Changing a minibinder against a putative exported protein from Cupriavidus

The target was a putative exported protein from Cupriavidus.

Target sequence: MTAGTLPRTEAVKSMQMLGRFFLCFVTALKCQYSSAHEKREFNPIPMASAMVMTNNQMLEFNTAGFGKTNHHVVPLEIITNTSTHIKVGDYNFDGALDFCISYVDEGKRTYTINRIFIFSKSTMTFEEIFPNCGDEFINLKVDVARRRLISTYSLGNVAMRCSTKPRVKS

Starting binder sequence: GPEIEIEPVADDIIDVTITVRGDRNALTDALNDARDAVTAAGYNYQILDLKSQRDPARGTRTVRFRLRLTPQ

The predicted pose of the binder on its target:
Amino acid sequence: MTAGTLPRTEAVKSMQMLGRFFLCFVTALKCQYSSAHEKREFNPIPMASAMVMTNNQMLEFNTAGFGKTNHHVVPLEIITNTSTHIKVGDYNFDGALDFCISYVDEGKRTYTINRIFIFSKSTMTFEEIFPNCGDEFINLKVDVARRRLISTYSLGNVAMRCSTKPRVKS
Amino acid sequence: GPEIEIEPVADDIIDVTITVRGDRNALTDALNDARDAVTAAGYNYQILDLKSQRDPARGTRTVRFRLRLTPQ
Repeated sequence: MTAGTLPRTEAVKSMQMLGRFFLCFVTALKCQYSSAHEKREFNPIPMASAMVMTNNQMLEFNTAGFGKTNHHVVPLEIITNTSTHIKVGDYNFDGALDFCISYVDEGKRTYTINRIFIFSKSTMTFEEIFPNCGDEFINLKVDVARRRLISTYSLGNVAMRCSTKPRVKS
Repeated sequence: GPEIEIEPVADDIIDVTITVRGDRNALTDALNDARDAVTAAGYNYQILDLKSQRDPARGTRTVRFRLRLTPQ
């Protein structure tokens, strides 16, 4: 089977065929994800709740509020022995709480990698944002006074400063 | 669009492999669309394992995740 360009219809048929194959038991196990290394519960805005869970393989987040619920899974590519950590804060300076996950990248240089997820009131869920420079927020510092996210990136062998003005999500 | 391959592993376990061309948001979106398809097919699931990788030479990103399925 050639991977690259299979139509969506073939994938749906395969899922439905496998569904019939697996229809055998009333197994009482609830839908559970891999064990979390870290978990946080918070309210991004007063009438909404969020639960964020992570390990080195994936990040999961659930939101509920105003009659909506959402559940998302984000693949992570963390191969270090360090733990993944969750910090809650206002990362786009709009008064709603967002979250950041962080871990240490122990390559040739030791860096803290930060991935920032902004609460969007219109979707009632989180969306990842990216720095203006490079692929990752490295060694993140939050400049509240200037409403900027400060990080580094490499240009050749030189660490450079990156400033990002995050968008407000309504 | 995303390329999706499904391999049965055991009576109640499948492997799903998703490949996209694009950034990690495209991969995340495709993964969550696949999760929705499993639910729409009438199953709860548990993710037993998940691995992802990049192929810069091909411009692709891949996630493989193993699911235990239970009927709703």

All structures and binding outcomes were computed, and none was measured in the laboratory.

In simulations of the complex, the I14L/P71N variant was predicted to bind about as favorably as the starting design, which remained the parent, the best design so far. Binder residue 14 went from grazing target Leu18 to resting against Val12, and the new Asn71 brushed target Phe25. The binder shifted, but these contacts apparently added little.

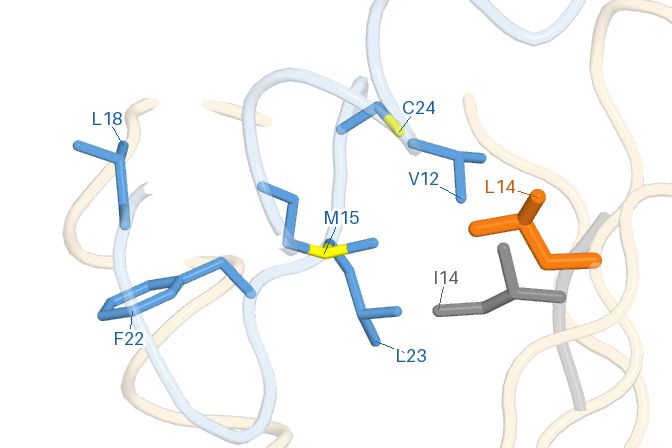
I14L near target Val12, Met15 and Leu18, with the old side chain gray, the new one orange and target residues blue. Only one of the repeated predictions is pictured each time, with dashes for its possible hydrogen bonds; the discussion ignores those that don't recur across predictions.

D11Y/N32Q was predicted to diminish affinity sharply, and no reliable binding position emerged. Binder Asp11 had made no lasting contact, whereas Asn32, on the helix, had lain against target His72 and hydrogen-bonded to the Val73 backbone. Glutamine's extra methylene may have carried the amide past that partner.

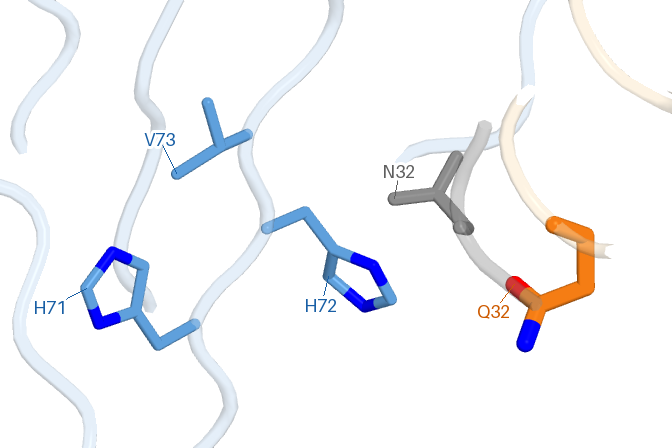
N32Q beside target His71, His72 and Val73.

Judged against the parent, the P8M/Y45W/Q46T/S52K variant's modelled hold was far looser, and its placement uncertain. Binder Pro8 had touched target Leu18, and the binder's Ser52 had hydrogen-bonded to the target's Leu76 backbone. Either contact may have suffered, but no single change could be blamed.

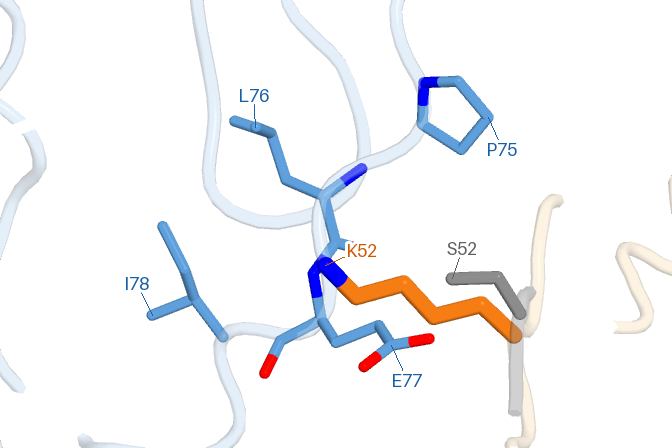
S52K, overlaid on the parent's pose, near target Pro75, Leu76 and Glu77.

The binder carrying A10Y/L31Y fell far short of the parent in predicted binding and could not be placed reliably. Its Ala10 had lacked a steady contact, but Leu31 had sat against target Val73 and Pro75. That nonpolar patch plausibly suited leucine better than a bulky ring tipped with a hydroxyl.

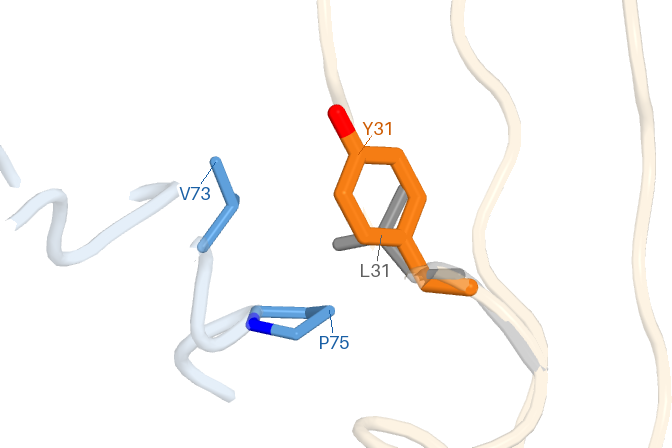
L31Y beside target Val73 and Pro75.

In simulations, N25D/N32V was expected to bind much less favorably than the parent, with no dependable pose. Binder Asn25 had leaned on target Phe130, where a new negative charge may have been unwelcome. Valine, meanwhile, lacked the amide that probably tied binder Asn32 to the target backbone.

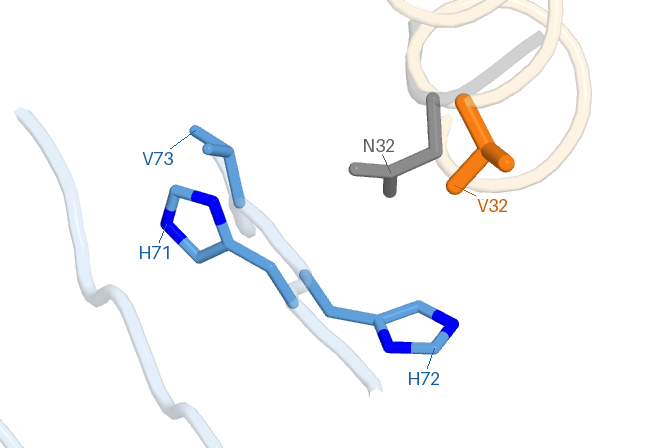
N32V, overlaid on the parent's pose, near target His71, His72 and Val73.

P8E/L27A seemed to reduce computed affinity greatly, leaving the pose unresolved. Binder Pro8 had met target Leu18, and binder Leu27 had covered part of target Pro75. Adding charge at one nonpolar contact and trimming the other could each have been costly.

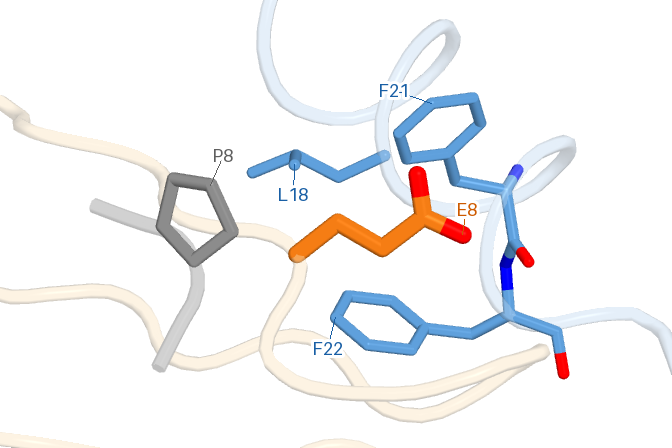
P8E, overlaid on the parent's pose, near target Leu18, Phe21 and Phe22.

With K51N/R54H, the predicted hold was far firmer, and this variant became the parent. Both changes lay on the binder's third strand. Asn51 grazed target Gln57, where lysine had made no steady contact, and His54 skimmed target Glu77 as arginine had. The binder shifted, and its Asn25 gained a hydrogen bond to the target's Glu128 backbone. The light contacts at the changed positions did not explain so large a gain.

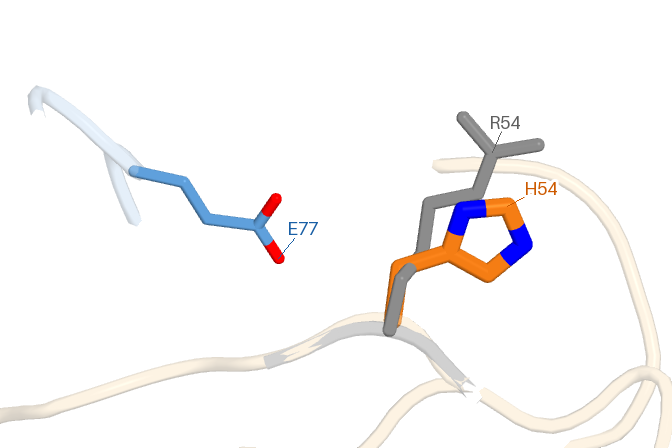
R54H near target Glu77, with the old binder overlaid on the new pose.

The binder carrying D36N/Q46K underperformed this new parent in predicted binding. Position 36 had no steady contact either way, but binder Gln46 had lain against target Cys31 and bonded to its backbone, and lysine did neither. The pose moved, also separating binder Asn25, Ile47 and Asp49 from their bonds or packing with target Glu128, Val73 and Gln57, respectively. These losses may have mattered collectively.

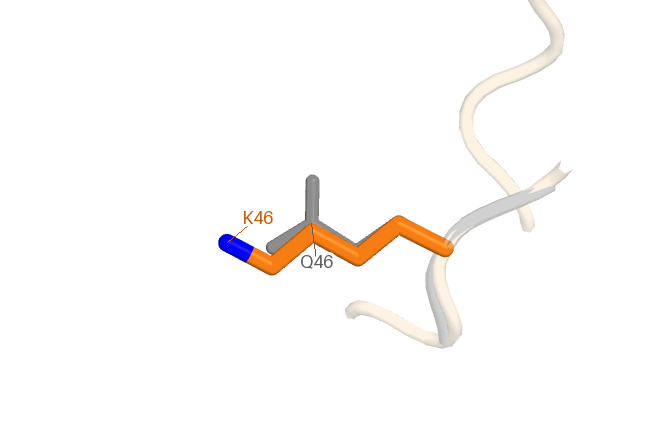
Q46K, with the old binder overlaid on the new pose and no target residue close enough to draw.

In the simulated complex, A34E/T39I/N44D/H54R was predicted to bind far less favorably. Binder Glu34 and Arg61 gained salt bridges to target Arg8 and Glu77, while the restored Arg54 touched the target only lightly. The shift, however, cost the packing of binder Arg35 on target Val73 and hydrogen bonds to target Glu128 and Gln57. The new charge pairs apparently did not compensate.

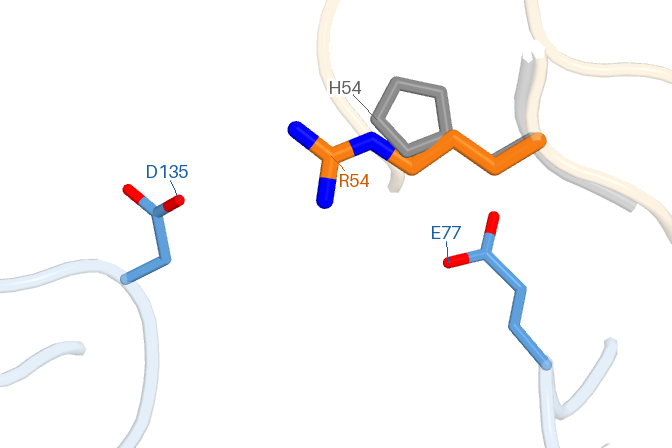
H54R near target Glu77 and Asp135, with the old binder overlaid on the new pose.

R35L/S52K seemed to leave predicted affinity about intact, and the parent was kept. On the binder's helix, Leu35 gave up arginine's hydrogen bonds to target His71 but stayed against Val73, while binder Lys52 settled on target Pro75. In the shifted pose, binder Tyr45 packed against and bonded to His71, perhaps offsetting losses that included hydrogen bonds to target Gln57 and Glu128.

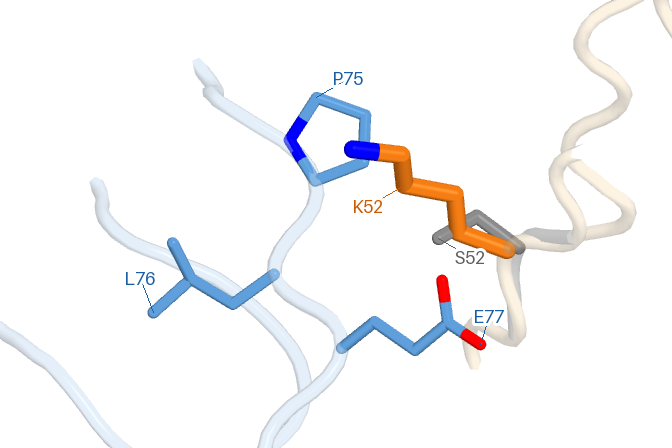
S52K near target Pro75, Leu76 and Glu77, with the old binder overlaid on the new pose.

The modelled hold of R35N/Q46L/L50T/S52R was far looser than the parent's, with no trustworthy pose. Binder Leu50 had spanned target Met58 and Pro75, a nonpolar surface that the smaller, more polar threonine would probably cover poorly. Contacts made by binder Arg35 and Gln46 were also at stake, so the cause remained open.

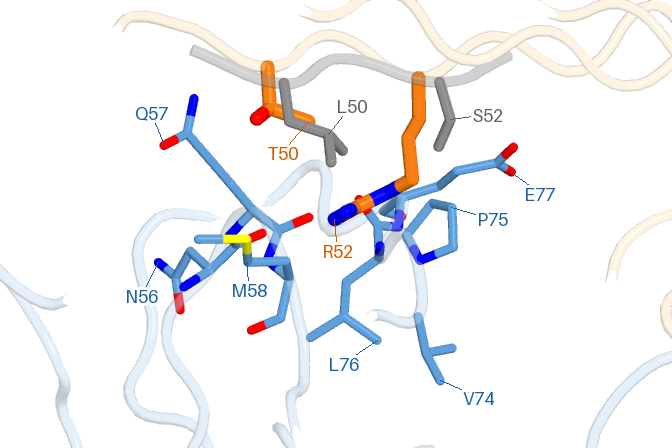
L50T/S52R, overlaid on the parent's pose, near target Gln57, Met58, Pro75 and Leu76.

The binder carrying D49S/S52T trailed the parent in computed binding. Its Ser49 lost aspartate's hydrogen bond to target Gln57, although Thr52 met target Pro75 and bonded to the Leu76 backbone. The binder also moved, pulling its Arg24 off target Phe130 and its Val63 off Pro75. Together, the losses may have outweighed the gains.

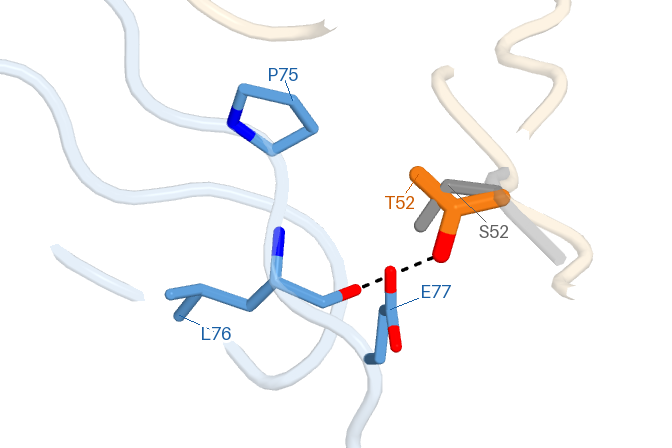
S52T near target Pro75, Leu76 and Glu77, with the old binder overlaid on the new pose.

In simulations, T39M/A40V/N44Y/I47V was expected to bind much less favorably and had no well-defined position. Of the binder residues replaced, only Ile47 had made steady contact, with target Met58 and Val73. Shortening it may have loosened that packing, though the added bulk elsewhere could also have interfered.

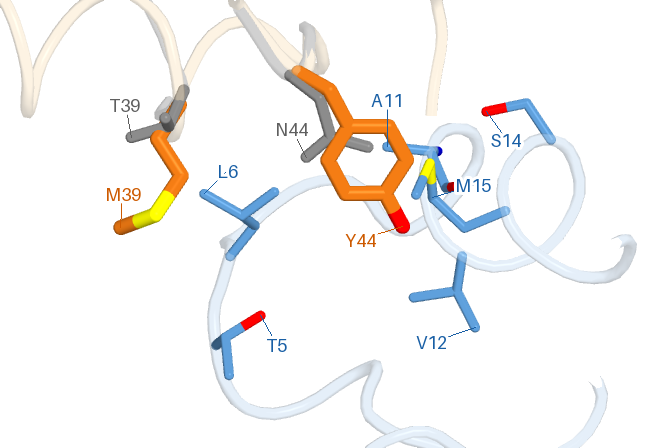
T39M/N44Y, overlaid on the parent's pose, near target Leu6, Val12 and Met15.

L31V/G42A was predicted to diminish affinity greatly. Binder Val31 still reached target Val73 and also met Pro75, and Ala42, in a loop, made no steady contact. The shifted binder traded its hydrogen bond to target Glu128 for a salt bridge to Glu77, which hardly explained the loss. Valine's poor fit to helices, or the removal of a flexible glycine, may have strained the binder itself.

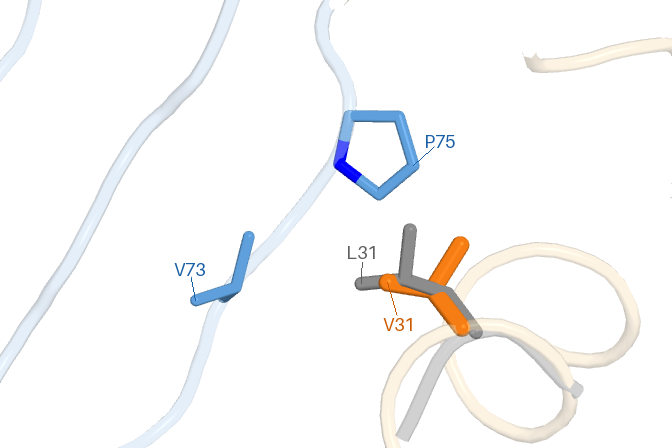
L31V beside target Val73 and Pro75, with the old binder overlaid on the new pose.

Against the parent, R24F/R35F/V63A/P71S had a far looser predicted hold and an uncertain pose. Binder Arg24 had formed a salt bridge with target Glu128 and lain against Phe130 and the like-charged Arg115. Phenylalanine could not supply that bridge, and alanine at binder position 63 probably fell short of target Pro75, but neither change was tested alone.

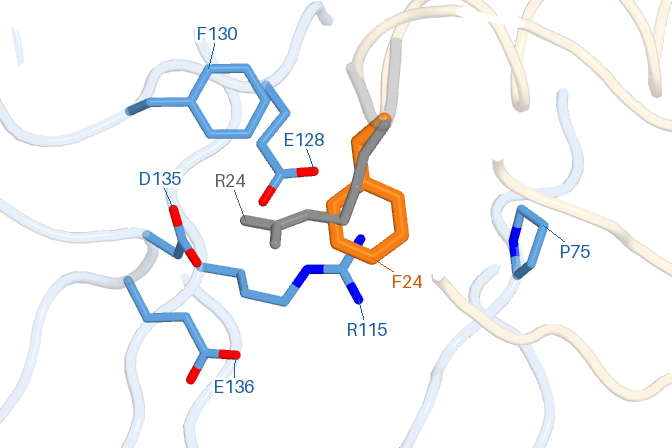
R24F, overlaid on the parent's pose, near target Arg115, Glu128, Phe130 and Glu136.

The binder carrying N32F/R35Y/Q46E/V63F greatly underperformed the parent in modelled binding, and its placement was unreliable. The replaced binder residues 32, 35 and 63 had lined the target strand from His71 to Pro75. Aromatic rings may have crowded this surface, and Phe32 had no side-chain amide to offer the target backbone.

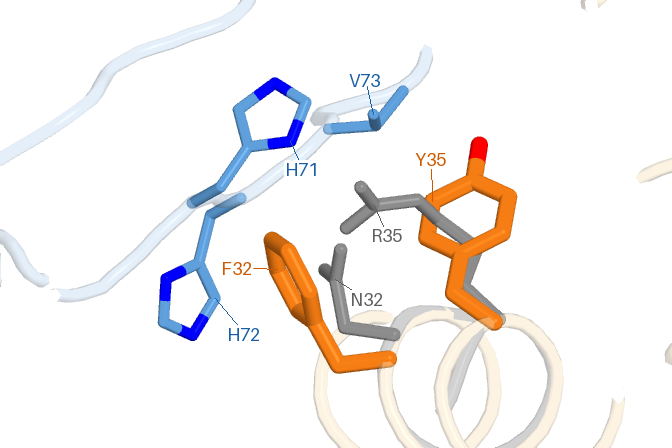
N32F/R35Y, overlaid on the parent's pose, near target His71, His72 and Val73.

In simulations, R35L/T39K/Q46K/D49R was predicted to bind more favorably, and it became the parent. Binder Leu35 kept the contact with target Val73, while Lys39, Lys46 and Arg49 found no steady partners, so the bonds to target Cys31 and Gln57 disappeared. As the pose shifted, binder Tyr45 and Asn32 hydrogen-bonded to target His71 and His72, and binder Thr28 reached target Pro75. Packing on target Phe130 and the bond to the Glu128 backbone were lost. Closer engagement of the target strand may have driven the gain, but R35L had also appeared in a neutral step and Q46K in an unfavorable one, so the credit belonged to the combination.

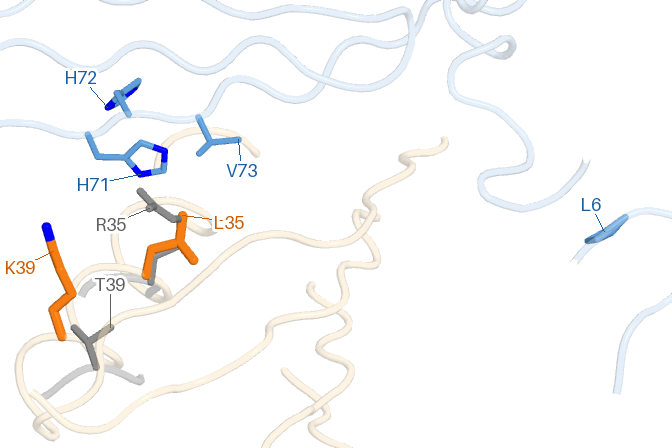
R35L/T39K near target Leu6, His71, His72 and Val73.

The best design overall carried R35L/T39K/Q46K/D49R/K51N/R54H. It was predicted to bind far better than the starting design, with a confidently modelled interface.

Final binder sequence: GPEIEIEPVADDIIDVTITVRGDRNALTDALNDALDAVKAAGYNYKILRLNSQHDPARGTRTVRFRLRLTPQ

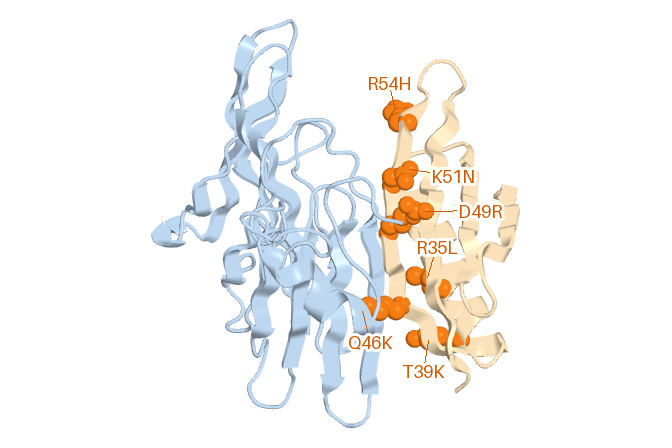
The whole final complex, with the target pale blue, the binder pale orange and side chains that differ from the start as orange spheres.

The predictions favored a binder that covered target Met58, Val73 and Pro75 with aliphatic side chains: Leu27, Leu31 and Leu35 from the helix, and Ile47, Leu50 and Val63 from the strands, with Thr28 against target Val74 and Pro75. Around this patch they favored well-placed polar groups. The binder's Asn32 amide bonded to target His72 and the Val73 backbone, its Tyr45 to target His71, and its Ser52 to the target's Leu76 backbone, although lysine was tolerated at 52 alongside Leu35. Binder Arg24 paired with target Glu128 and Glu136, and binder Arg61 with target Glu77.

The predictions disfavored variants that replaced binder Asn32 or Arg24, resized Leu31, shortened residues 27, 47, 50 or 63, or put aromatic rings at 32, 35 or 63, though each such change came with others. Bonds to target Cys31 and Gln57 were dispensable in the best design, and extra salt bridges did not ensure a gain. Both predicted improvements left the existing aliphatic core in place and changed the residues around it.